# Fitting an antibody to ATP synthase subunit epsilon

This site on the epsilon subunit of the Enterococcus F0F1 ATP synthase poses a mixed chemical problem. Its strands expose nonpolar side chains among charged ones, a short loop places a proline beside a glutamate, and a neighboring helix carries arginines. A binder must cover the greasy surfaces without depriving the polar groups of partners. All structures and binding outcomes here are computed, not measured.

Target sequence: MKLSLISPEGLHYEQEVEGFVFDSRTGQKTVLADQIETLSFFNFTKLSILSDEVSDIFYIALGYVLVKENESKIVAKLVSKEEEETEKRYQRLTKRTQKDEIE

Starting antibody Fv: VH: QVQLQESGPGLVKPSETLSLTCTVSGYTIGADDYLGWIRQPPGKGLEWIGSIYDLESTTYNPSLKTRVTISVDTSKNQFSLKLSSVTAADTAVYYCARFSFEISPLKGSVSFDVDIWGQGTMVTVSS VL: QSALTQPPSASGSPGQSVTISCTGTSSDIGRYYFVSWYQQHPGKAPKLMIYEVSKRASGVPDRFSGSKSGNTASLTVSGLQAEDEADYYCSSFTNEYPFVFGGGTKLTVL

Here is the predicted structure of the unmutated complex.
């Protein structure tokens, strides 16, 4: 399965993977190959990539995962390998996002 | 209403550094701001130069990357472009811009575009 | 150099429809839904017309519409008017960097 990870800074990750794990707004999800088309949203989560190297970990915030045609696209406002920095930025953006999305 | 205004020298000598400033009015630069620069040589198309996101994360056009610096001065509510080692090929109208990279589940919107343009300023590179 | 290919010119008579194409690859237009269209009159800054492939920006008439199929995005201007004479640029997100513009299309109203 091809996984892509995208933010305002560009493409951060693109490889064939066995799967990945993240916390959606509705709970933790594990995405594997041969999945049906789905769209899931996330707030702030660890992204664990299941490949030849278990150390492929990102911290992502304010985005979605689109699974389609054996390909997964993750679009997020924040992407980093640093948990604490990403969480601080998420909290800062959440204040602005809540202010801008009054619906 | 948000407005962007370019300022800086209209004439730059070859091998020197082109330096432009964009003054932002109508809001204060801060987190989640995606700001950048686009240029247009006379009679030619638009070229993205680069951008800065969340005050510090820069991304540059690969063809210009070694010569470009974009930075933000929050105390003046401004952001800037520096392009080093200029040649006649760098003669263009330069626009500062605000980009929109928006993911809004409540609005059902996903966008990645330039929503606000400056007026543009002509910079000529000539002896 | 542009990664997105547009015809250099297009034309139509008042009241007709004109479609401007923007052809990329499976690494940009064929992959992402971040297609935008900009209108530029001579001596002025560009103006956003269409974003997210087909959504009109605020104040843009409904005679401007956008779509995509495969690796090609399209801008259609129906009911062509004299003020529509301008240069039109597409843009997309790419795998290599977040913004690329098409080469531009000069639309002439005959």
């Amino acid at each position: 399965m091809k996984l892509s990870l995208i933010s305002p800074e560009g493409l951060h990750y693109e490889q064939e993977v066995e799967g990945f794990v993240f916390d959606s707004r509705t709970g933790q999800k594990t995405v594997l190959a041969d999945q049906i088309e789905t769209l899931s949203f996330f707030n702030f989560t660890k992204l664990s990539i299941l490949s030849d190297e278990v150390s492929d970990i990102f911290y992502i915030a304010l985005g979605y995962v689109l699974v389609k045609e054996n390909e997964s696209k993750i679009v997020a406002k924040l992407v980093s390998k640093e948990e604490e920095e990403t969480e601080k930025r998420y909290q800062r953006l959440t204040k602005r996002t809540q202010k801008d999305e009054i619906e | 209403q948000v407005q962007l205004q370019e300022s800086g020298p209209g004439l730059v000598k070859p091998s020197e550094t082109l330096s432009l400033t964009c003054t932002v009015s109508g809001y204060t630069i801060g987190a989640d701001d995606y700001l950048g620069w686009i240029r247009q040589p006379p009679g030619k198309g638009l070229e993205w130069i680069g951008s800065i996101y969340d005050l510090e994360s820069t991304t540059y056009n690969p063809s210009l990357k070694t010569r470009v610096t974009i930075s933000v001065d929050t105390s003046k509510n401004q952001f800037s472009l520096k392009l080093s080692s200029v040649t006649a090929a760098d003669t263009a109208v330069y626009y500062c811009a605000r980009f929109s990279f928006e993911i809004s589940p409540l609005k059902g919107s996903v966008s990645f575009d330039v929503d606000i343009w400056g007026q543009g300023t002509m910079v000529t590179v000539s002896s | 150099q542009s990664a997105l290919t547009q015809p250099p010119s297009a034309s139509g008579s008042p009241g007709q429809s004109v479609t401007i194409s923007c052809t990329g690859t499976s690494s940009d237009i064929g992959r992402y839904y971040f297609v935008s269209w900009y209108q530029q009159h001579p001596g002025k800054a560009p103006k956003l017309m269409i974003y997210e492939v087909s959504k009109r920006a605020s104040g843009v008439p409904d005679r401007f519409s956008g779509s995509k199929s495969g690796n090609t995005a399209s801008l259609t201007v129906s009911g062509l008017q004299a003020e529509d004479e301008a240069d039109y640029y597409c843009s997309s997100f790419t795998n290599e960097y977040p913004f690329v513009f098409g080469g531009g299309t000069k639309l002439t109203v005959l």

Binder residues carry H: for the heavy chain or L: for the light chain, and target residues have no prefix. Numbering is sequential along each chain.

## The heavy chain around Y64 and P8

Round 1 swaps H:V110S, and the binder's predicted hold on the target is stronger. In CDR-H3, valine only grazes Y64, whereas serine forms a hydrogen bond with it. A small polar group appears to suit the tyrosine's surroundings better than a branched hydrocarbon. The swap is kept.

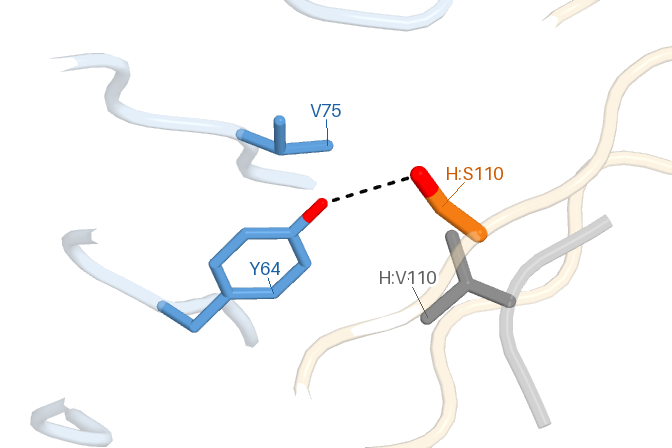
H:V110S beside Y64 and V75, with the old side chain gray, the new one orange and target residues blue. These views use one predicted model apiece and draw its polar contacts as dashes; the text counts only contacts that most of the models share.

For H:Y34L in round 2, the predicted strength of binding grows. This CDR-H1 tyrosine rests against P8 and hydrogen-bonds to its backbone, and leucine keeps only the nonpolar contact. Elsewhere, L:P98 meets G10 and H:E56 loses its salt bridge to R92. Leucine may let the target loop settle more comfortably, though the contacts leave the gain partly unexplained. This swap is also carried forward.

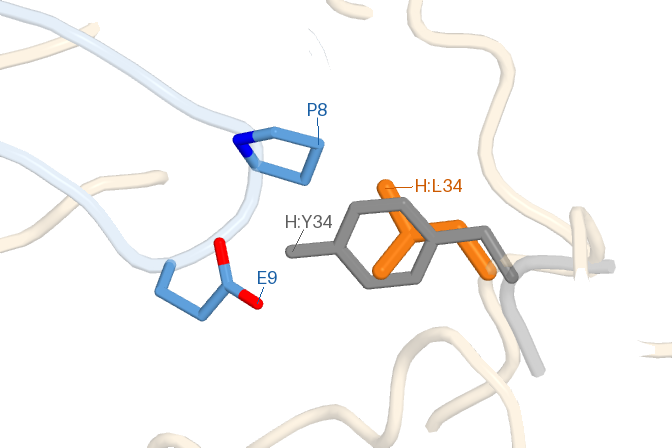
H:Y34L near P8 and E9.

Round 3 sets H:F112M/L:Y33H against the best design so far, and the two are predicted to bind about equally. Methionine lies against P8, which phenylalanine only brushed, while histidine gives up a faint contact with K73. The changes may be minor or may cancel, and neither is kept.

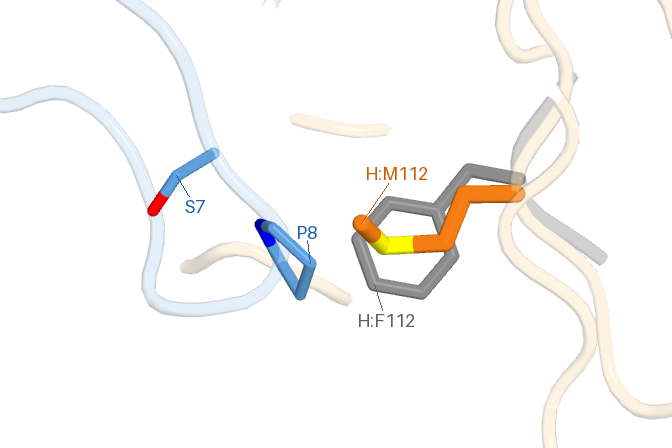
H:F112M near S7 and P8.

With H:Y53E in round 4, the modeled hold is far weaker. The CDR-H2 tyrosine covers P8. Glutamate abandons that contact and forms a salt bridge with R89, but also approaches the like charge of E9. The H:D32 bridge to K77, the H:L34 contact with P8 and the H:S110 bond to Y64 all disappear. The new charge pair seems poor compensation for uncovering the proline and unsettling so much of the interface.

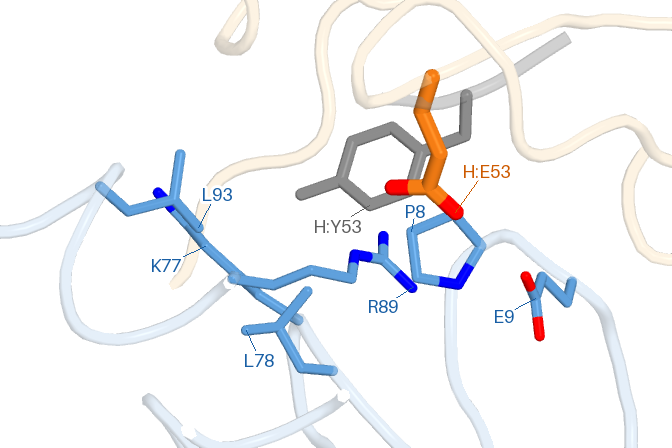
H:Y53E among P8, E9, K77, L78, R89 and L93.

For H:F101R in round 5, computed binding strength shrinks sharply. From CDR-H3, phenylalanine spans S7, P8 and V75. Arginine instead pairs with the target's D100, close to the positive R96, and makes a backbone hydrogen bond with K77. The H:S110 bond to Y64 is lost too. The likely cost is the removal of a broad nonpolar ring from a patch that suits it.

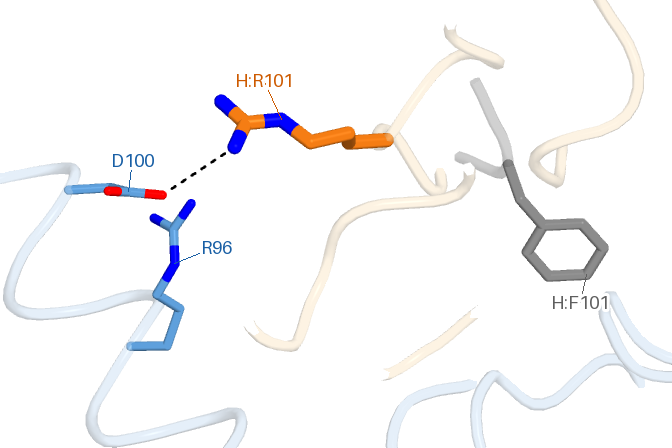
H:F101R with R96 and D100, the old binder laid onto the new pose.

## The helix and the E9 side of the loop

Round 6 compares H:A31V with the best design so far, and predicted binding is about the same. Alanine in CDR-H1 touches R92, and valine extends to L93 and R96 as well. Extra contact with this largely charged helix apparently adds little, so alanine stays.

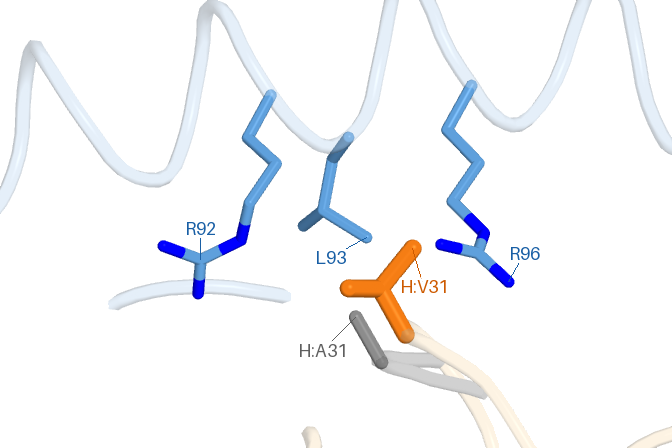
H:A31V beside R92, L93 and R96.

In the H:T59S/H:S109P variant of round 7, the predicted hold is weaker. Serine preserves threonine's contact with E9 and adds a hydrogen bond to its backbone. Proline, like the serine it replaces, only skims Y64. These contacts do not explain the loss. Proline could constrain CDR-H3 unfavorably, but the swaps are not tested separately.

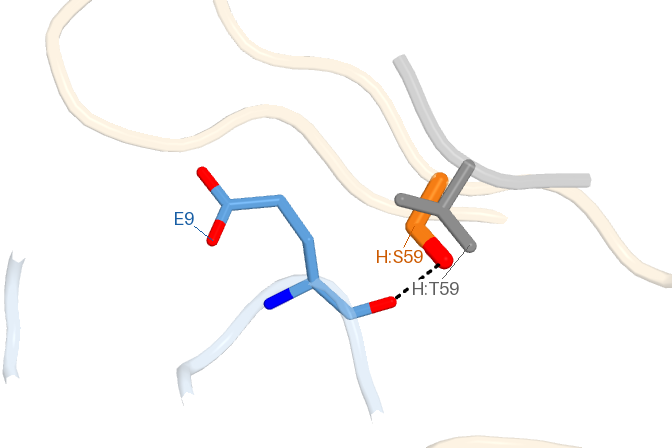
H:T59S beside E9.

## The strand face and its borders

For H:S110T/L:F34Y in round 8, expected binding strength falls steeply. Threonine has a hydroxyl, yet it lies against V75 and does not reproduce serine's bond to Y64. In CDR-L1, the new tyrosine loses phenylalanine's contact with I6. L:Y32 also leaves I6, and L:R31 loses hydrogen bonds to S4 and K73. Both swaps look conservative, and either could be responsible.

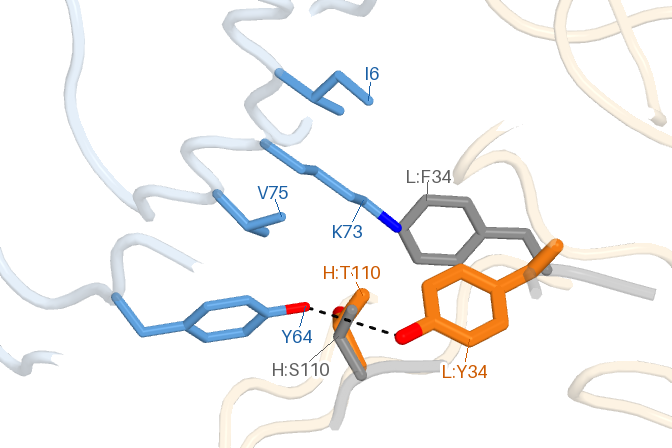
H:S110T/L:F34Y with I6, Y64, K73 and V75.

Round 9 pits H:Y53F/H:F101S against the best design so far, and the variant is predicted to bind far more weakly. The ring at H:53 shifts from P8 to E9, while serine at H:101 is too small to cover S7, P8 and V75. Blame cannot be divided, but as in rounds 4 and 5, a large loss accompanies the removal of aromatic cover from P8.

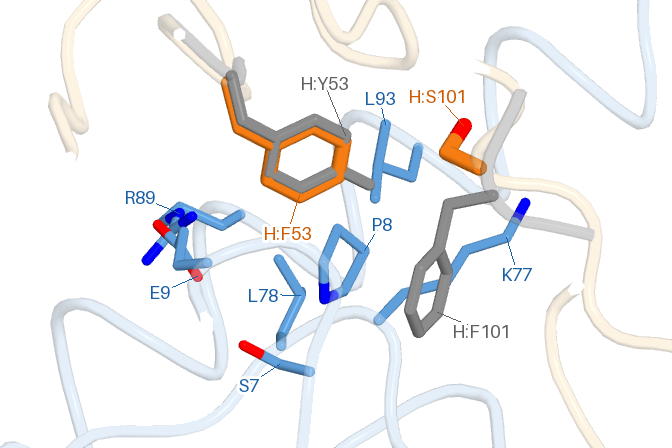
H:Y53F/H:F101S among S7, P8, E9, K77, L78, R89 and L93.

With H:S110V/L:N95G in round 10, the modeled hold is weaker. The restored valine meets V75 and gives up the bond to Y64. Glycine in CDR-L3 loses asparagine's hydrogen bond to E14 and most of its contact with L11. Round 1 suggests that valine accounts for some of the loss, while glycine's share is unknown.

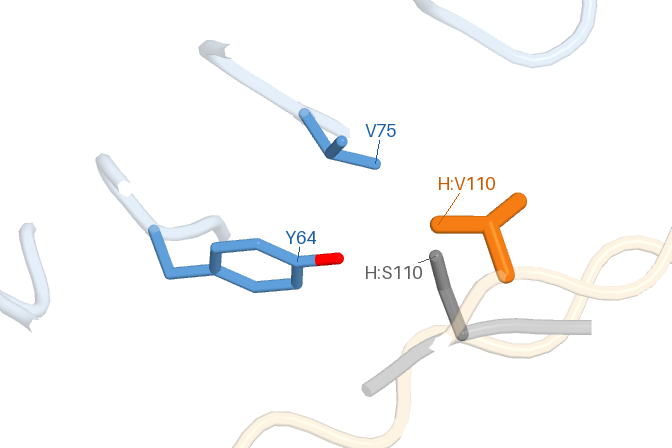
H:S110V near Y64 and V75.

For L:Y32R in round 11, predicted binding strength declines. This CDR-L1 tyrosine leans on I6, whereas arginine forms a salt bridge with E14. Meanwhile, L:N95 loses its bond to E14, and L:R31 its backbone bond to K73. Since E14 already had partners, another probably cannot repay the lost nonpolar contact.

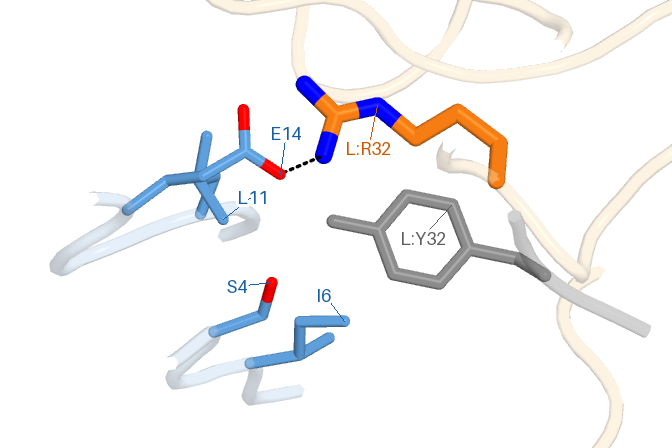
L:Y32R with S4, I6, L11 and E14.

Round 12 measures H:I103F/L:Y32V against the best design so far, and the prediction is weaker binding. Isoleucine in CDR-H3 touches Y64, V75 and A76. Phenylalanine keeps Y64 but exchanges the others for G63 and K77. Valine at L:32 makes no lasting target contact, and neighboring L:R31 loses K2, S4 and E71. Leaving I6 again coincides with a loss, although the bulkier H:103 may contribute.

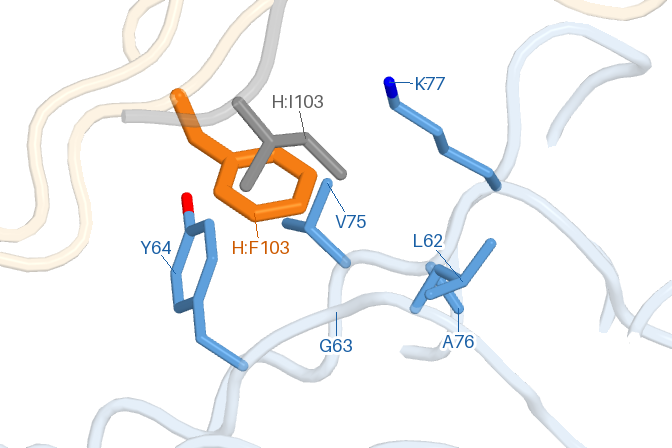
H:I103F among L62, G63, Y64, V75, A76 and K77.

## CDR-L3 and the neighboring loops

In the H:S104D/L:F93L variant of round 13, the binder's predicted hold is stronger. Position H:104 trades a faint touch on F41 for one on Y64. In CDR-L3, phenylalanine contacts I6, G10 and L11, but leucine retains only G10, and L:N95 leaves L11. However, H:F101 gains I6 and a backbone hydrogen bond with K77, and H:I103 also reaches K77. The smaller leucine may allow CDR-H3 to seat more closely, but neither swap can be credited alone. Both are kept.

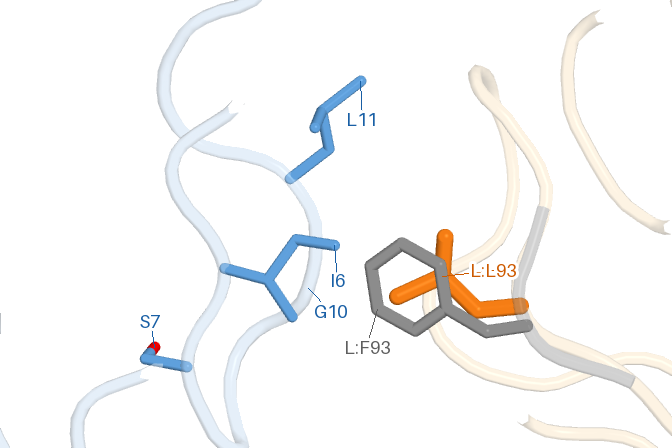
L:F93L with I6, S7, G10 and L11.

For L:P98L in round 14, computed binding strength shrinks. This CDR-L3 proline sits against E9 and G10, while leucine touches P8 and E9. H:Y53 loses K77, H:T59 loses E9 and H:I103 loses G63. The compact, rigid proline plausibly fits the target loop without displacing the heavy chain.

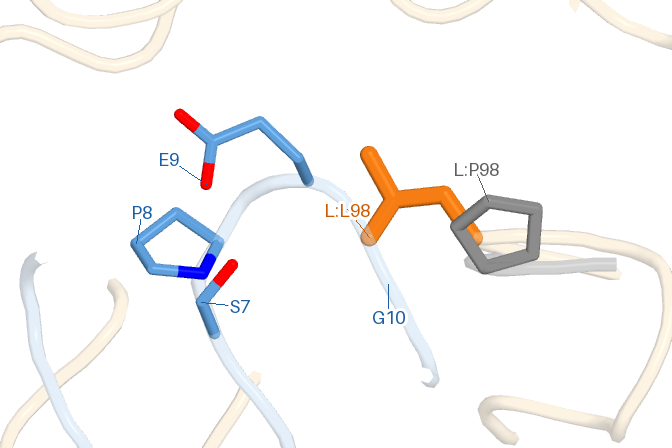
L:P98L beside S7, P8, E9 and G10.

Round 15 compares H:S109G/L:Y32K with the best design so far, and the variant is expected to bind less tightly. Position H:109 remains at the fringe of Y64. By now L:Y32 lies against S4 and I6 and hydrogen-bonds to S4 and E14, and lysine replaces all of this with a salt bridge to E14. The pattern echoes round 11, though glycine's flexibility may also matter.

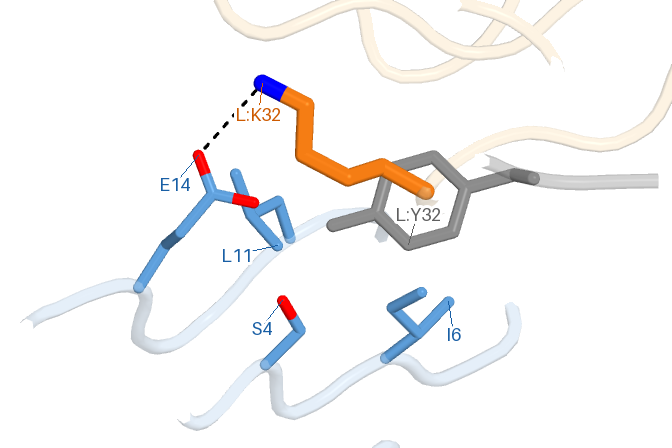
L:Y32K with S4, I6, L11 and E14.

With H:S110I in round 16, the predicted hold is far weaker. Isoleucine reaches the nonpolar I6 and V75 but forfeits the hydrogen bond to Y64, and H:I103 loses A76. Valine, threonine and isoleucine all branch close to the backbone, and all miss that bond. This position therefore seems to need both small size and a well-placed hydroxyl.

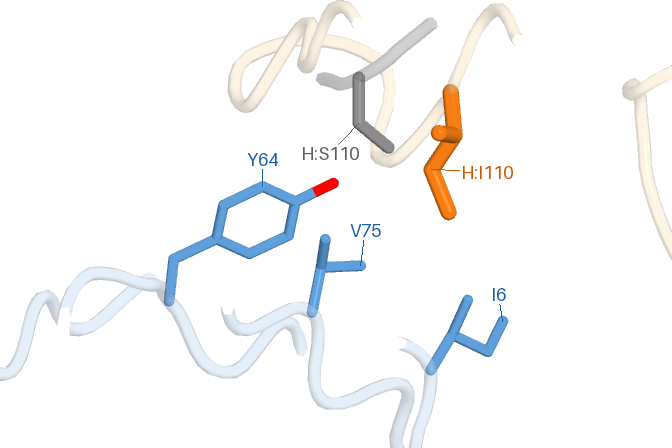
H:S110I with I6, Y64 and V75.

## The assembled interface

The best design overall comes from round 13 and carries H:Y34L/H:S104D/H:S110S's parent swap H:V110S/L:F93L, that is, leucine at H:34, aspartate at H:104, serine at H:110 and leucine at L:93. It is predicted to bind far better than the starting antibody, and its interface is modeled with confidence.

Final antibody Fv: VH: QVQLQESGPGLVKPSETLSLTCTVSGYTIGADDLLGWIRQPPGKGLEWIGSIYDLESTTYNPSLKTRVTISVDTSKNQFSLKLSSVTAADTAVYYCARFSFEIDPLKGSSSFDVDIWGQGTMVTVSS VL: QSALTQPPSASGSPGQSVTISCTGTSSDIGRYYFVSWYQQHPGKAPKLMIYEVSKRASGVPDRFSGSKSGNTASLTVSGLQAEDEADYYCSSLTNEYPFVFGGGTKLTVL

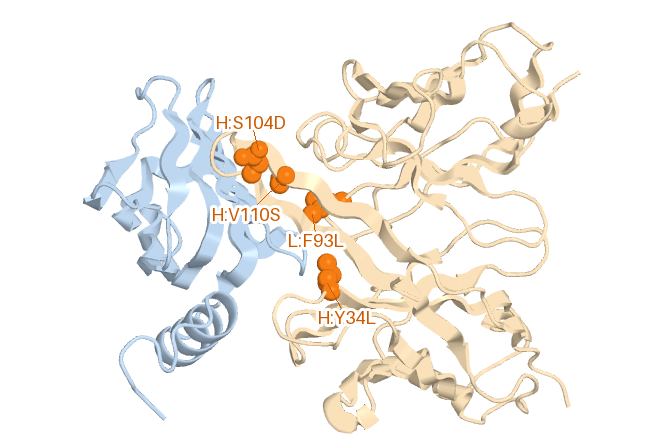
The final complex, with the target pale blue, the binder pale orange and side chains that differ from the start as orange spheres.

The predictions favor nonpolar cover over P8 and the adjoining strands: aromatic rings at H:53 and H:101, with leucine at H:34. They favor serine at H:110 as a partner for Y64, tyrosine at L:32 against I6, and proline at L:98 beside E9 and G10. Support for H:I103, L:F34 and the H:D104/L:L93 combination is less direct, because it comes from paired swaps.

Around this core, the final model pairs H:D32 with K77, H:D54 with R89 and R92, and L:R31 with E14 and E71, although these binder residues are never varied. The predictions argue against trading an aromatic contact for a new salt bridge, placing a branched side chain at H:110, or assuming that more contact means tighter binding.